Our target was a regulatory helix-turn-helix protein of the LysR family from Microbacterium, possibly just one domain of it: MVDLGVLKTFIAVIDTGSVVAAARERGYSPAAVSRQMAWLQRRLDVRFFEPAGRSIRPTTDALEFALRARELVDEVDRFERYSRRFSAARDRA

Our starting binder was this nanobody, numbered sequentially along the chain: QVQLVESGGGLVQPGRSLRLSCAASGYISSIRLTAWYRQAPGKQRELVASIYPNGDTIYADSVKGRFTISRDNGKNTVYLQMNSLKPEDTAVYYCNVNSGEYWGQGTQVTVSS

This is the structural model for those sequences.
Amino acid sequence: MVDLGVLKTFIAVIDTGSVVAAARERGYSPAAVSRQMAWLQRRLDVRFFEPAGRSIRPTTDALEFALRARELVDEVDRFERYSRRFSAARDRA
Amino acid sequence: QVQLVESGGGLVQPGRSLRLSCAASGYISSIRLTAWYRQAPGKQRELVASIYPNGDTIYADSVKGRFTISRDNGKNTVYLQMNSLKPEDTAVYYCNVNSGEYWGQGTQVTVSS
């Protein structure tokens, strides 16, 4: 099962272009971010990053996947807001 | 709230050039990944080019050597220089920031004799 937290970390890596910056945003160590990216690539059997000297470069597959991953993350956020309203409405009973 | 405004589209003959601009307004503490996508009628939206704040770029194979993405220092503007335009480049071109988070309304590019 694809982990929502790993998808959020992936999107942060793609949008910033930096494991260190994504780690800062997500509240992880850079090593933890790297492990999440390795796990995701192994689970899907897809290459999202290429070596570029000492750094990494997103593939075009990574850019495509990030668009779809954001759609899912946004839908979950909408559902979480609904869930809070659902709970709040029942507390008045 | 971020708003993106594309400009520079139009009708041109094959072999000519166009320059697209994407200007961002609203608060962004820093511009992150900015990209141009395009969509022709009946086709899926596809990547054209992307640029990071540090200047690193990614291009679709179909435009390599013909298109150049760049950014304006000190401004929230990204450009797409499109040289040697072909009929198959005909599409609506969209500006995107942060992998689908913010989109412009698009600008039409038509390459036709």

Every structure and outcome you will meet here was computed by a structural model, and none was verified by measurement.

We began with E101L, in the binder's CDR3, where the glutamate packed against the target's R70 and formed a salt bridge with it. Following this substitution, the complex was predicted to be more stable, and the variant became the baseline. Leucine gave up the salt bridge but kept the packing. Elsewhere, binder L33 gained target I14, while binder N98 lost target D15. An exposed charge pair often earns little in water, so covering the arginine's hydrocarbon stem may have been worth more.

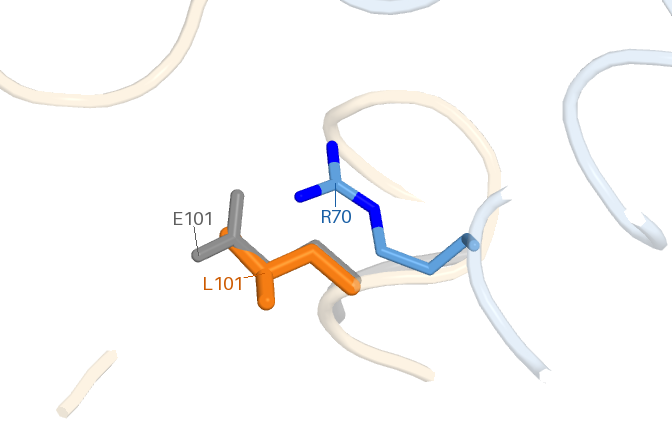
E101L is shown beside target R70, with the old side chain gray, the new one orange and the target blue. Here and below, any dashes link polar atoms that lie close in one sampled model; only those that persist from model to model count as bonds in the text.

Trial 2 combined Y52W+I58F+L101M. In CDR2, Y52 hydrogen-bonded to the backbone of target I14 and lay against I14, T16 and G17, while I58 touched target P58 and L63. L101 rested on target R70. Carrying all three, the binder was probably no different in strength from the baseline, which we kept. On the target, W52 retained the hydrogen bond and packed on G17, P58 and L63, F58 met T60 and L63, and M101 stayed on R70. Binder S99 lost its backbone bond to R70. Gains and losses may have cancelled.

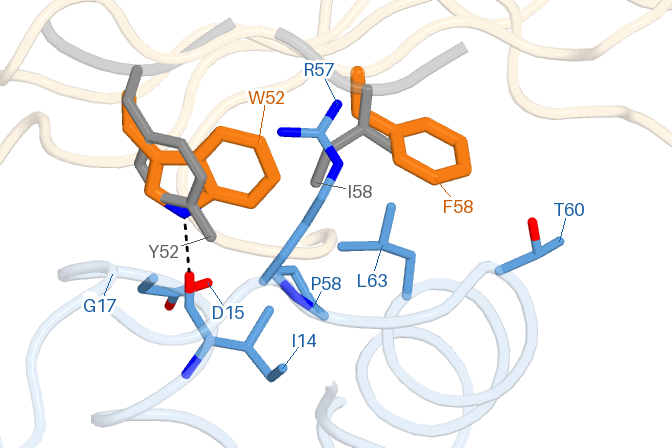
Y52W and I58F are shown with target I14, D15, G17, R57, P58, T60 and L63.

Next came S99I. This CDR3 serine hydrogen-bonded through its backbone to target D15 and R70, bonded to D15 through its hydroxyl, and touched A66. Compared with the baseline, S99I produced far looser predicted binding. Isoleucine kept the backbone bonds and packed on target I14, L63, A66 and L67, but the hydroxyl bond was gone, as was binder N98's backbone bond to R70. More packing apparently could not replace a small polar group that fitted.

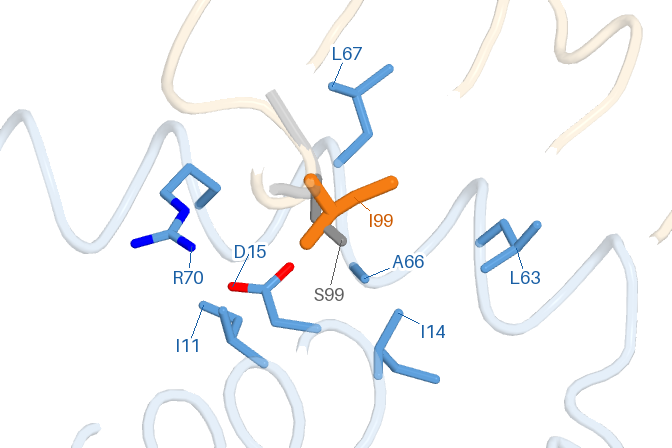
S99I is shown among target I11, I14, D15, L63, A66, L67 and R70.

Trial 4 moved one residue along, to G100Q, where the glycine only grazed target L67 and R70. The variant was modelled as a much worse binder than the baseline. Glutamine found no lasting contact with the target. Perhaps the loop needed a backbone shape that glycine adopts easily, or had no room for a side chain.

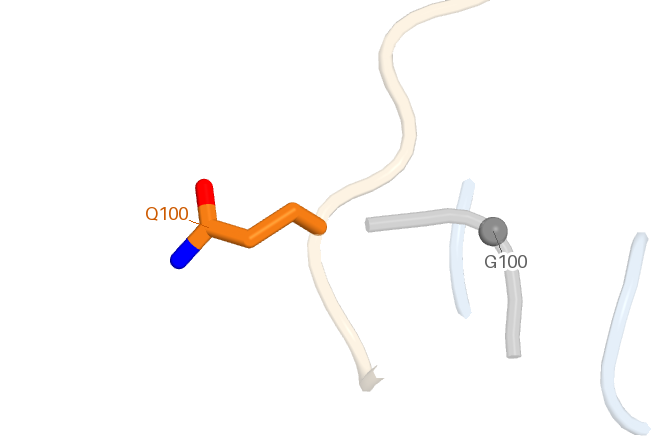
G100Q is shown with the old binder laid onto the new pose and no target residue near enough to draw.

With L101Y, we returned to the leucine lying against target R70. This variant's predicted engagement with the target faded. Tyrosine still packed on R70, although binder L33 lost touch with target I14. Aromatic rings often pair well with arginine, but this one may have sat less comfortably than an aliphatic chain.

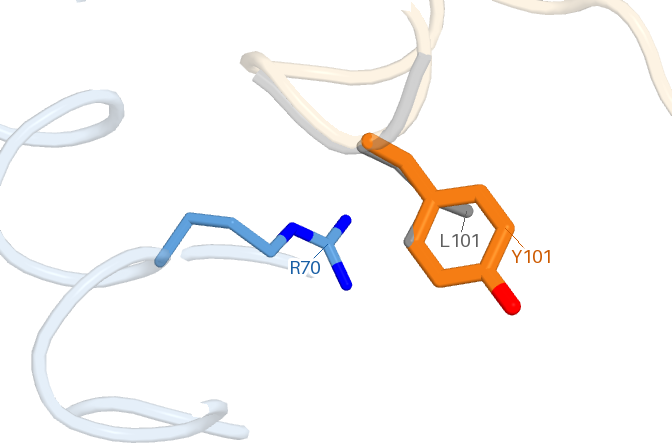
L101Y is shown beside target R70.

Trial 6 was R32Q+S99E+L101Y. In CDR1, R32 packed on target D15 and T16 and formed salt bridges with D15 and E25, while lying near the like charge of R70. S99 bonded to target D15 and R70, and L101 packed on R70. With these substitutions, the binder was expected to bind far less tightly, and the model could not place it reliably. Removing a positive charge and adding a negative one near D15 could both have hurt, and L101Y had already fared poorly alone.

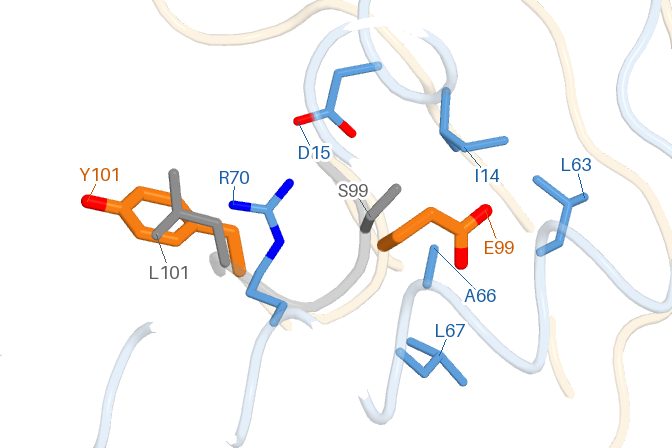
S99E and L101Y are shown with target I14, D15, L63, A66, L67 and R70.

Then we had R32K+Y52W+P53G. R32 was paired with target D15 and E25, Y52 lay along target I14, T16 and G17, and P53, in CDR2, had no persistent contact. Following these substitutions, the modelled complex was more stable, and all three entered the baseline. K32 kept the E25 salt bridge and the packing on D15, losing the D15 bridge but also the close approach to R70. W52 bonded to the backbones of I14 and D15 and covered G17, P58 and L63, while G53 stayed clear of the target. Less repulsion, a broader ring or a freer loop could each have helped, but none was tested alone.

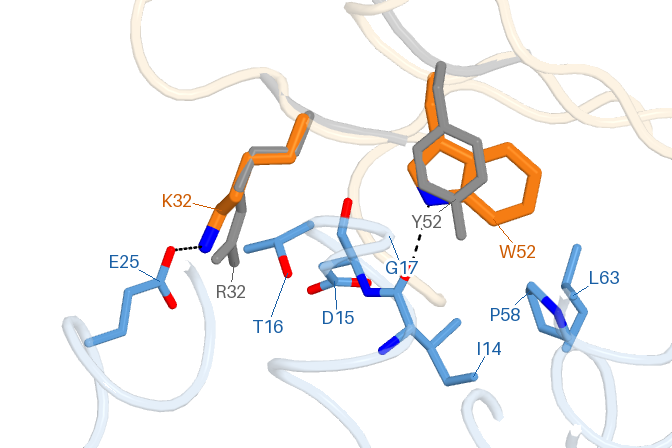
Y52W and R32K are shown with target I14, D15, T16, G17, E25, P58 and L63.

Trial 8 was N96R, at a CDR3 asparagine that just brushed target L67. Carrying it, the binder was probably far weaker than the baseline. No dependable bound arrangement emerged. A long cation may have been hard to accommodate beside the hydrophobic L67, with the target's positive R70 nearby.

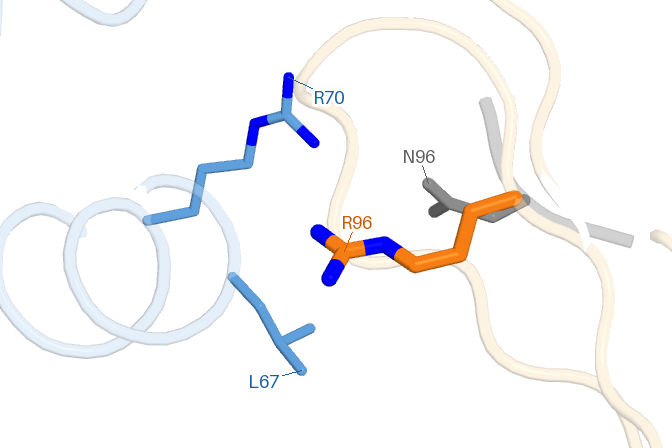
N96R is shown with target L67 and R70.

We went on to T57A+N98A+G100V. The backbone of binder T57 bonded to target R57, the backbone of N98 bonded to target R70, and G100 skimmed target L67 and R70. Set against the baseline, the combination produced much looser predicted binding, with no trustworthy placement on the target. Alanine can still make backbone bonds, so given trial 4, I would suspect the loss of the glycine, though we cannot apportion the damage.

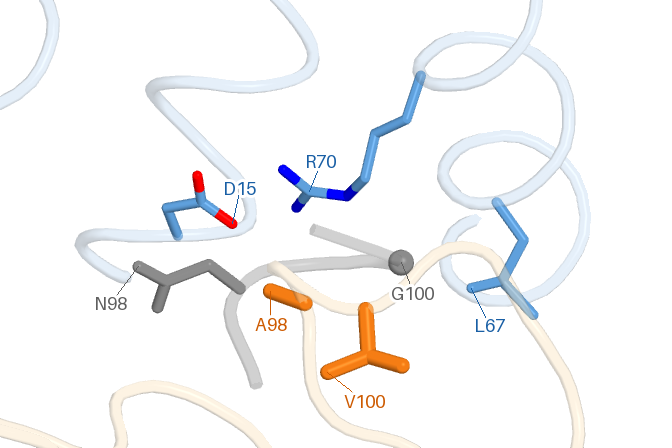
N98A and G100V are shown with target D15, L67 and R70.

Trial 10, I58Q, replaced an isoleucine that now packed on target R57 and P58. The variant was predicted to be about as good a binder as the baseline, and was not adopted. Glutamine packed on target R57 and T60 and bonded to the backbone of P58. Meanwhile, binder W52 gained target T16 but lost its bond to D15, and binder T57 lost its bond to target R57. The position seemed to accept a polar residue by trading contacts.

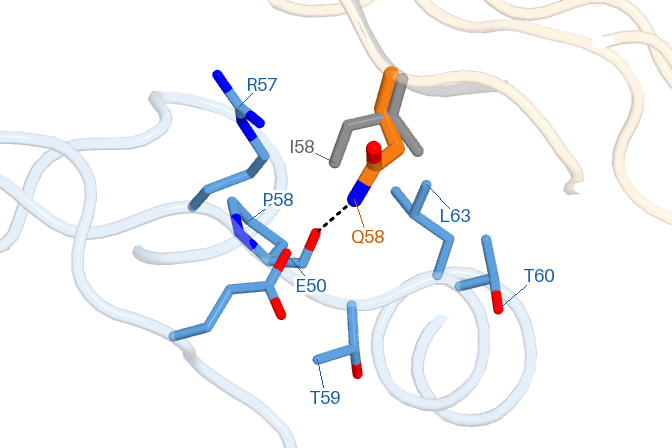
I58Q is shown with target E50, R57, P58, T59, T60 and L63.

Next door, Y59F removed the hydroxyl from a binder tyrosine that hardly reached target T60. Engagement with the target likely remained steady, and the baseline stood. Phenylalanine was just as peripheral, and although binder N98 picked up target D15, the hydroxyl appeared to matter little.

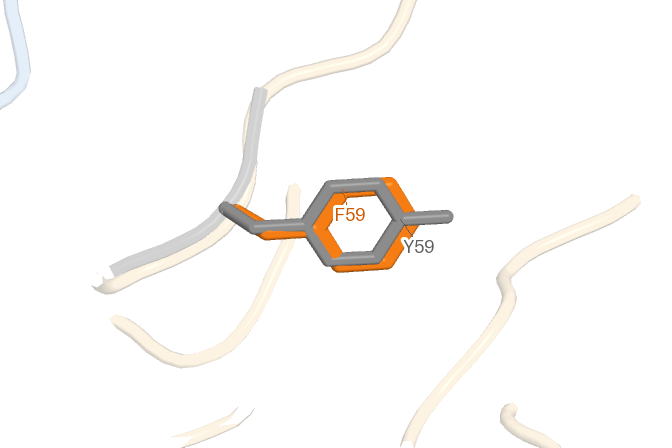
Y59F is shown with no target residue near enough to draw.

Trial 12 was G100H, again at the glycine passing lightly by target L67 and R70. With histidine there, the binder was expected to bind far less tightly, and its position on the target became uncertain. Glutamine and histidine had now each been costly alone, which suggested that the advantage lay in having no side chain.

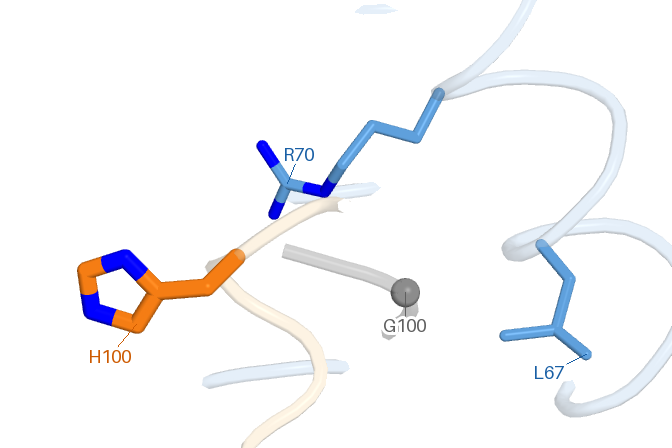
G100H is shown laid onto the earlier design's pose, with target L67 and R70.

After that came Y59L+N98F+L101W. Binder Y59 lay at the fringe of target T60, while N98 and L101 both met target R70, by a backbone bond and by packing respectively. Following these substitutions, the complex was computed to be much less stable, without a convincing binding geometry. Two large rings may have crowded CDR3 around R70, in keeping with L101Y, but Y59L could also have contributed.

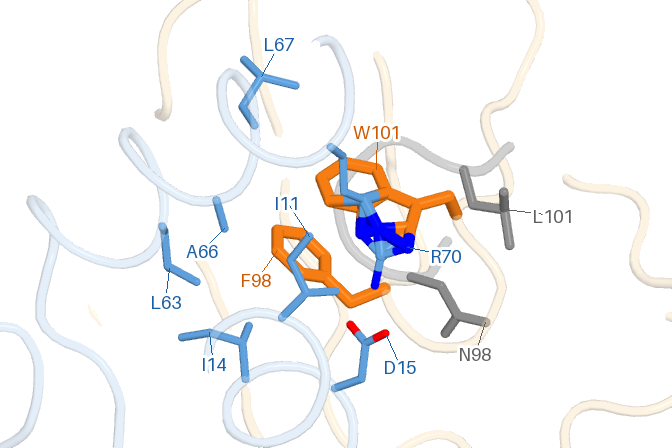
N98F and L101W are shown with target I11, I14, D15, L63, A66, L67 and R70.

Trial 14, L33I, concerned the CDR1 leucine resting on target I14 and D15. Carrying it, the binder was probably about as strong as the baseline, so leucine stayed. Isoleucine held D15 but not I14, while binder W52 gained target T16. The exact branching of this side chain seemed unimportant.

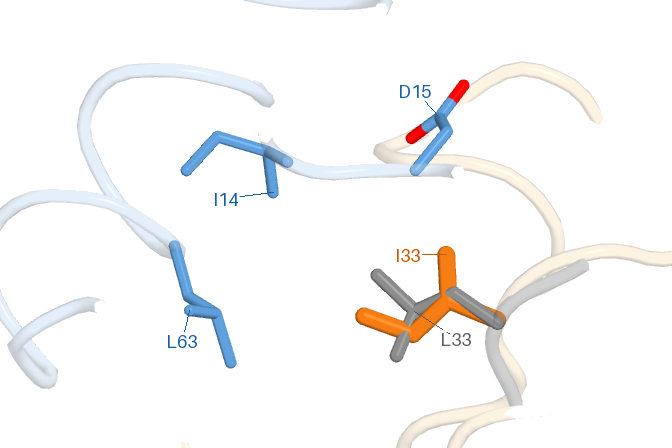
L33I is shown with target I14, D15 and L63.

Then came S50G, at a CDR2 serine in only glancing contact with target L63. Compared with the baseline, it produced tighter predicted binding, and we carried it forward. Glycine itself made no regular contact, so look at its neighbours. Binder L33 now packed on target L63, framework Y37 bonded to the backbone of L63, and the backbone of framework L47 bonded to target E64. Binder I58 let go of target R57 and P58. Removing the side chain probably let the target's helix settle closer to the nanobody.

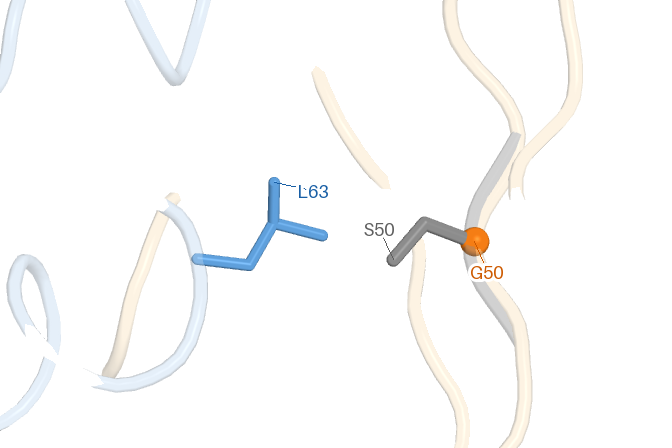
S50G is shown beside target L63.

Trial 16 was S99Q, at the serine that bonded to target D15 and R70 and touched A66. This variant was modelled as a worse binder than the baseline, and was set aside. Glutamine packed on target I14, A66 and L67 and kept the backbone bond to R70, but no longer bonded to D15. As with isoleucine, a larger residue gained packing and apparently lost something more valuable.

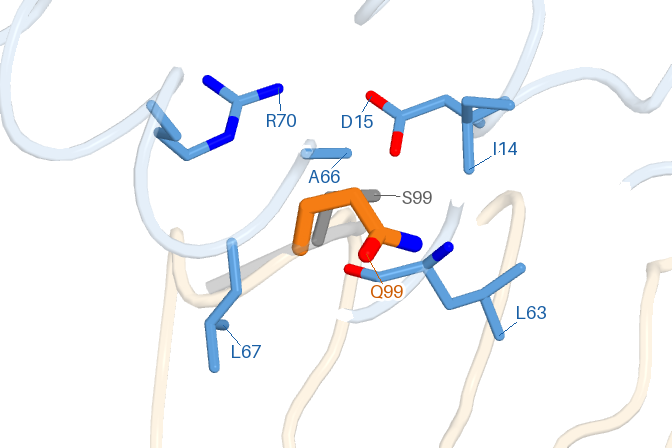
S99Q is shown among target I14, D15, L63, A66, L67 and R70.

The best design overall was therefore that of trial 15, carrying R32K+S50G+Y52W+P53G+E101L. It had a confidently modelled interface and was predicted to bind far better than the starting nanobody: QVQLVESGGGLVQPGRSLRLSCAASGYISSIKLTAWYRQAPGKQRELVAGIWGNGDTIYADSVKGRFTISRDNGKNTVYLQMNSLKPEDTAVYYCNVNSGLYWGQGTQVTVSS

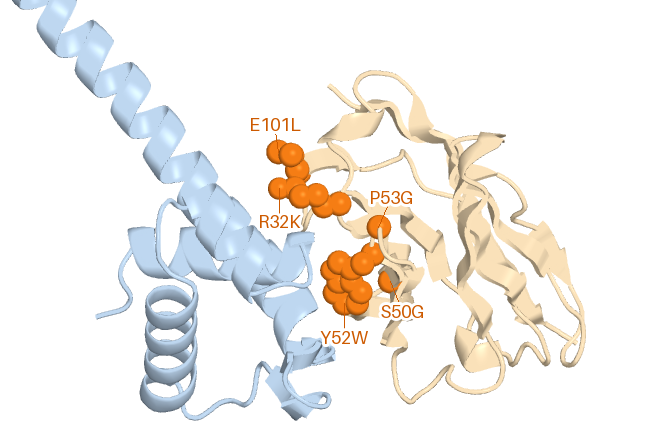
The whole final complex is shown with the target pale blue, the binder pale orange and the side chains that differ from the start as orange spheres.

So what does this target want from a binder? The predictions favor a CDR3 that fits closely between target D15 and R70. That means a small hydrogen-bonding serine at binder position 99, glycine at 100, and an aliphatic residue such as leucine at 101 to lie against R70. Asparagine is best left at 96, and at 98, where the backbone bonds to R70, although 98 was never changed alone.

Around target I14 to G17, they favor a broad aromatic at binder position 52 that can bond to the backbone, a hydrophobic residue at 33, and a positive charge at 32 facing target E25. The evidence supports K32, W52 and G53 only as a set. Along the target helix from T60 to L67, they favor glycine at binder position 50, with framework Y37, L47 and W103 lying against the target. Binder positions 58 and 59 appear more forgiving.

What the predictions discourage is bulk in CDR3: larger residues at 99, side chains at 100, arginine at 96 and aromatic rings at 101. On this surface, making room and preserving well-placed hydrogen bonds is expected to do more for binding than simply adding contacts.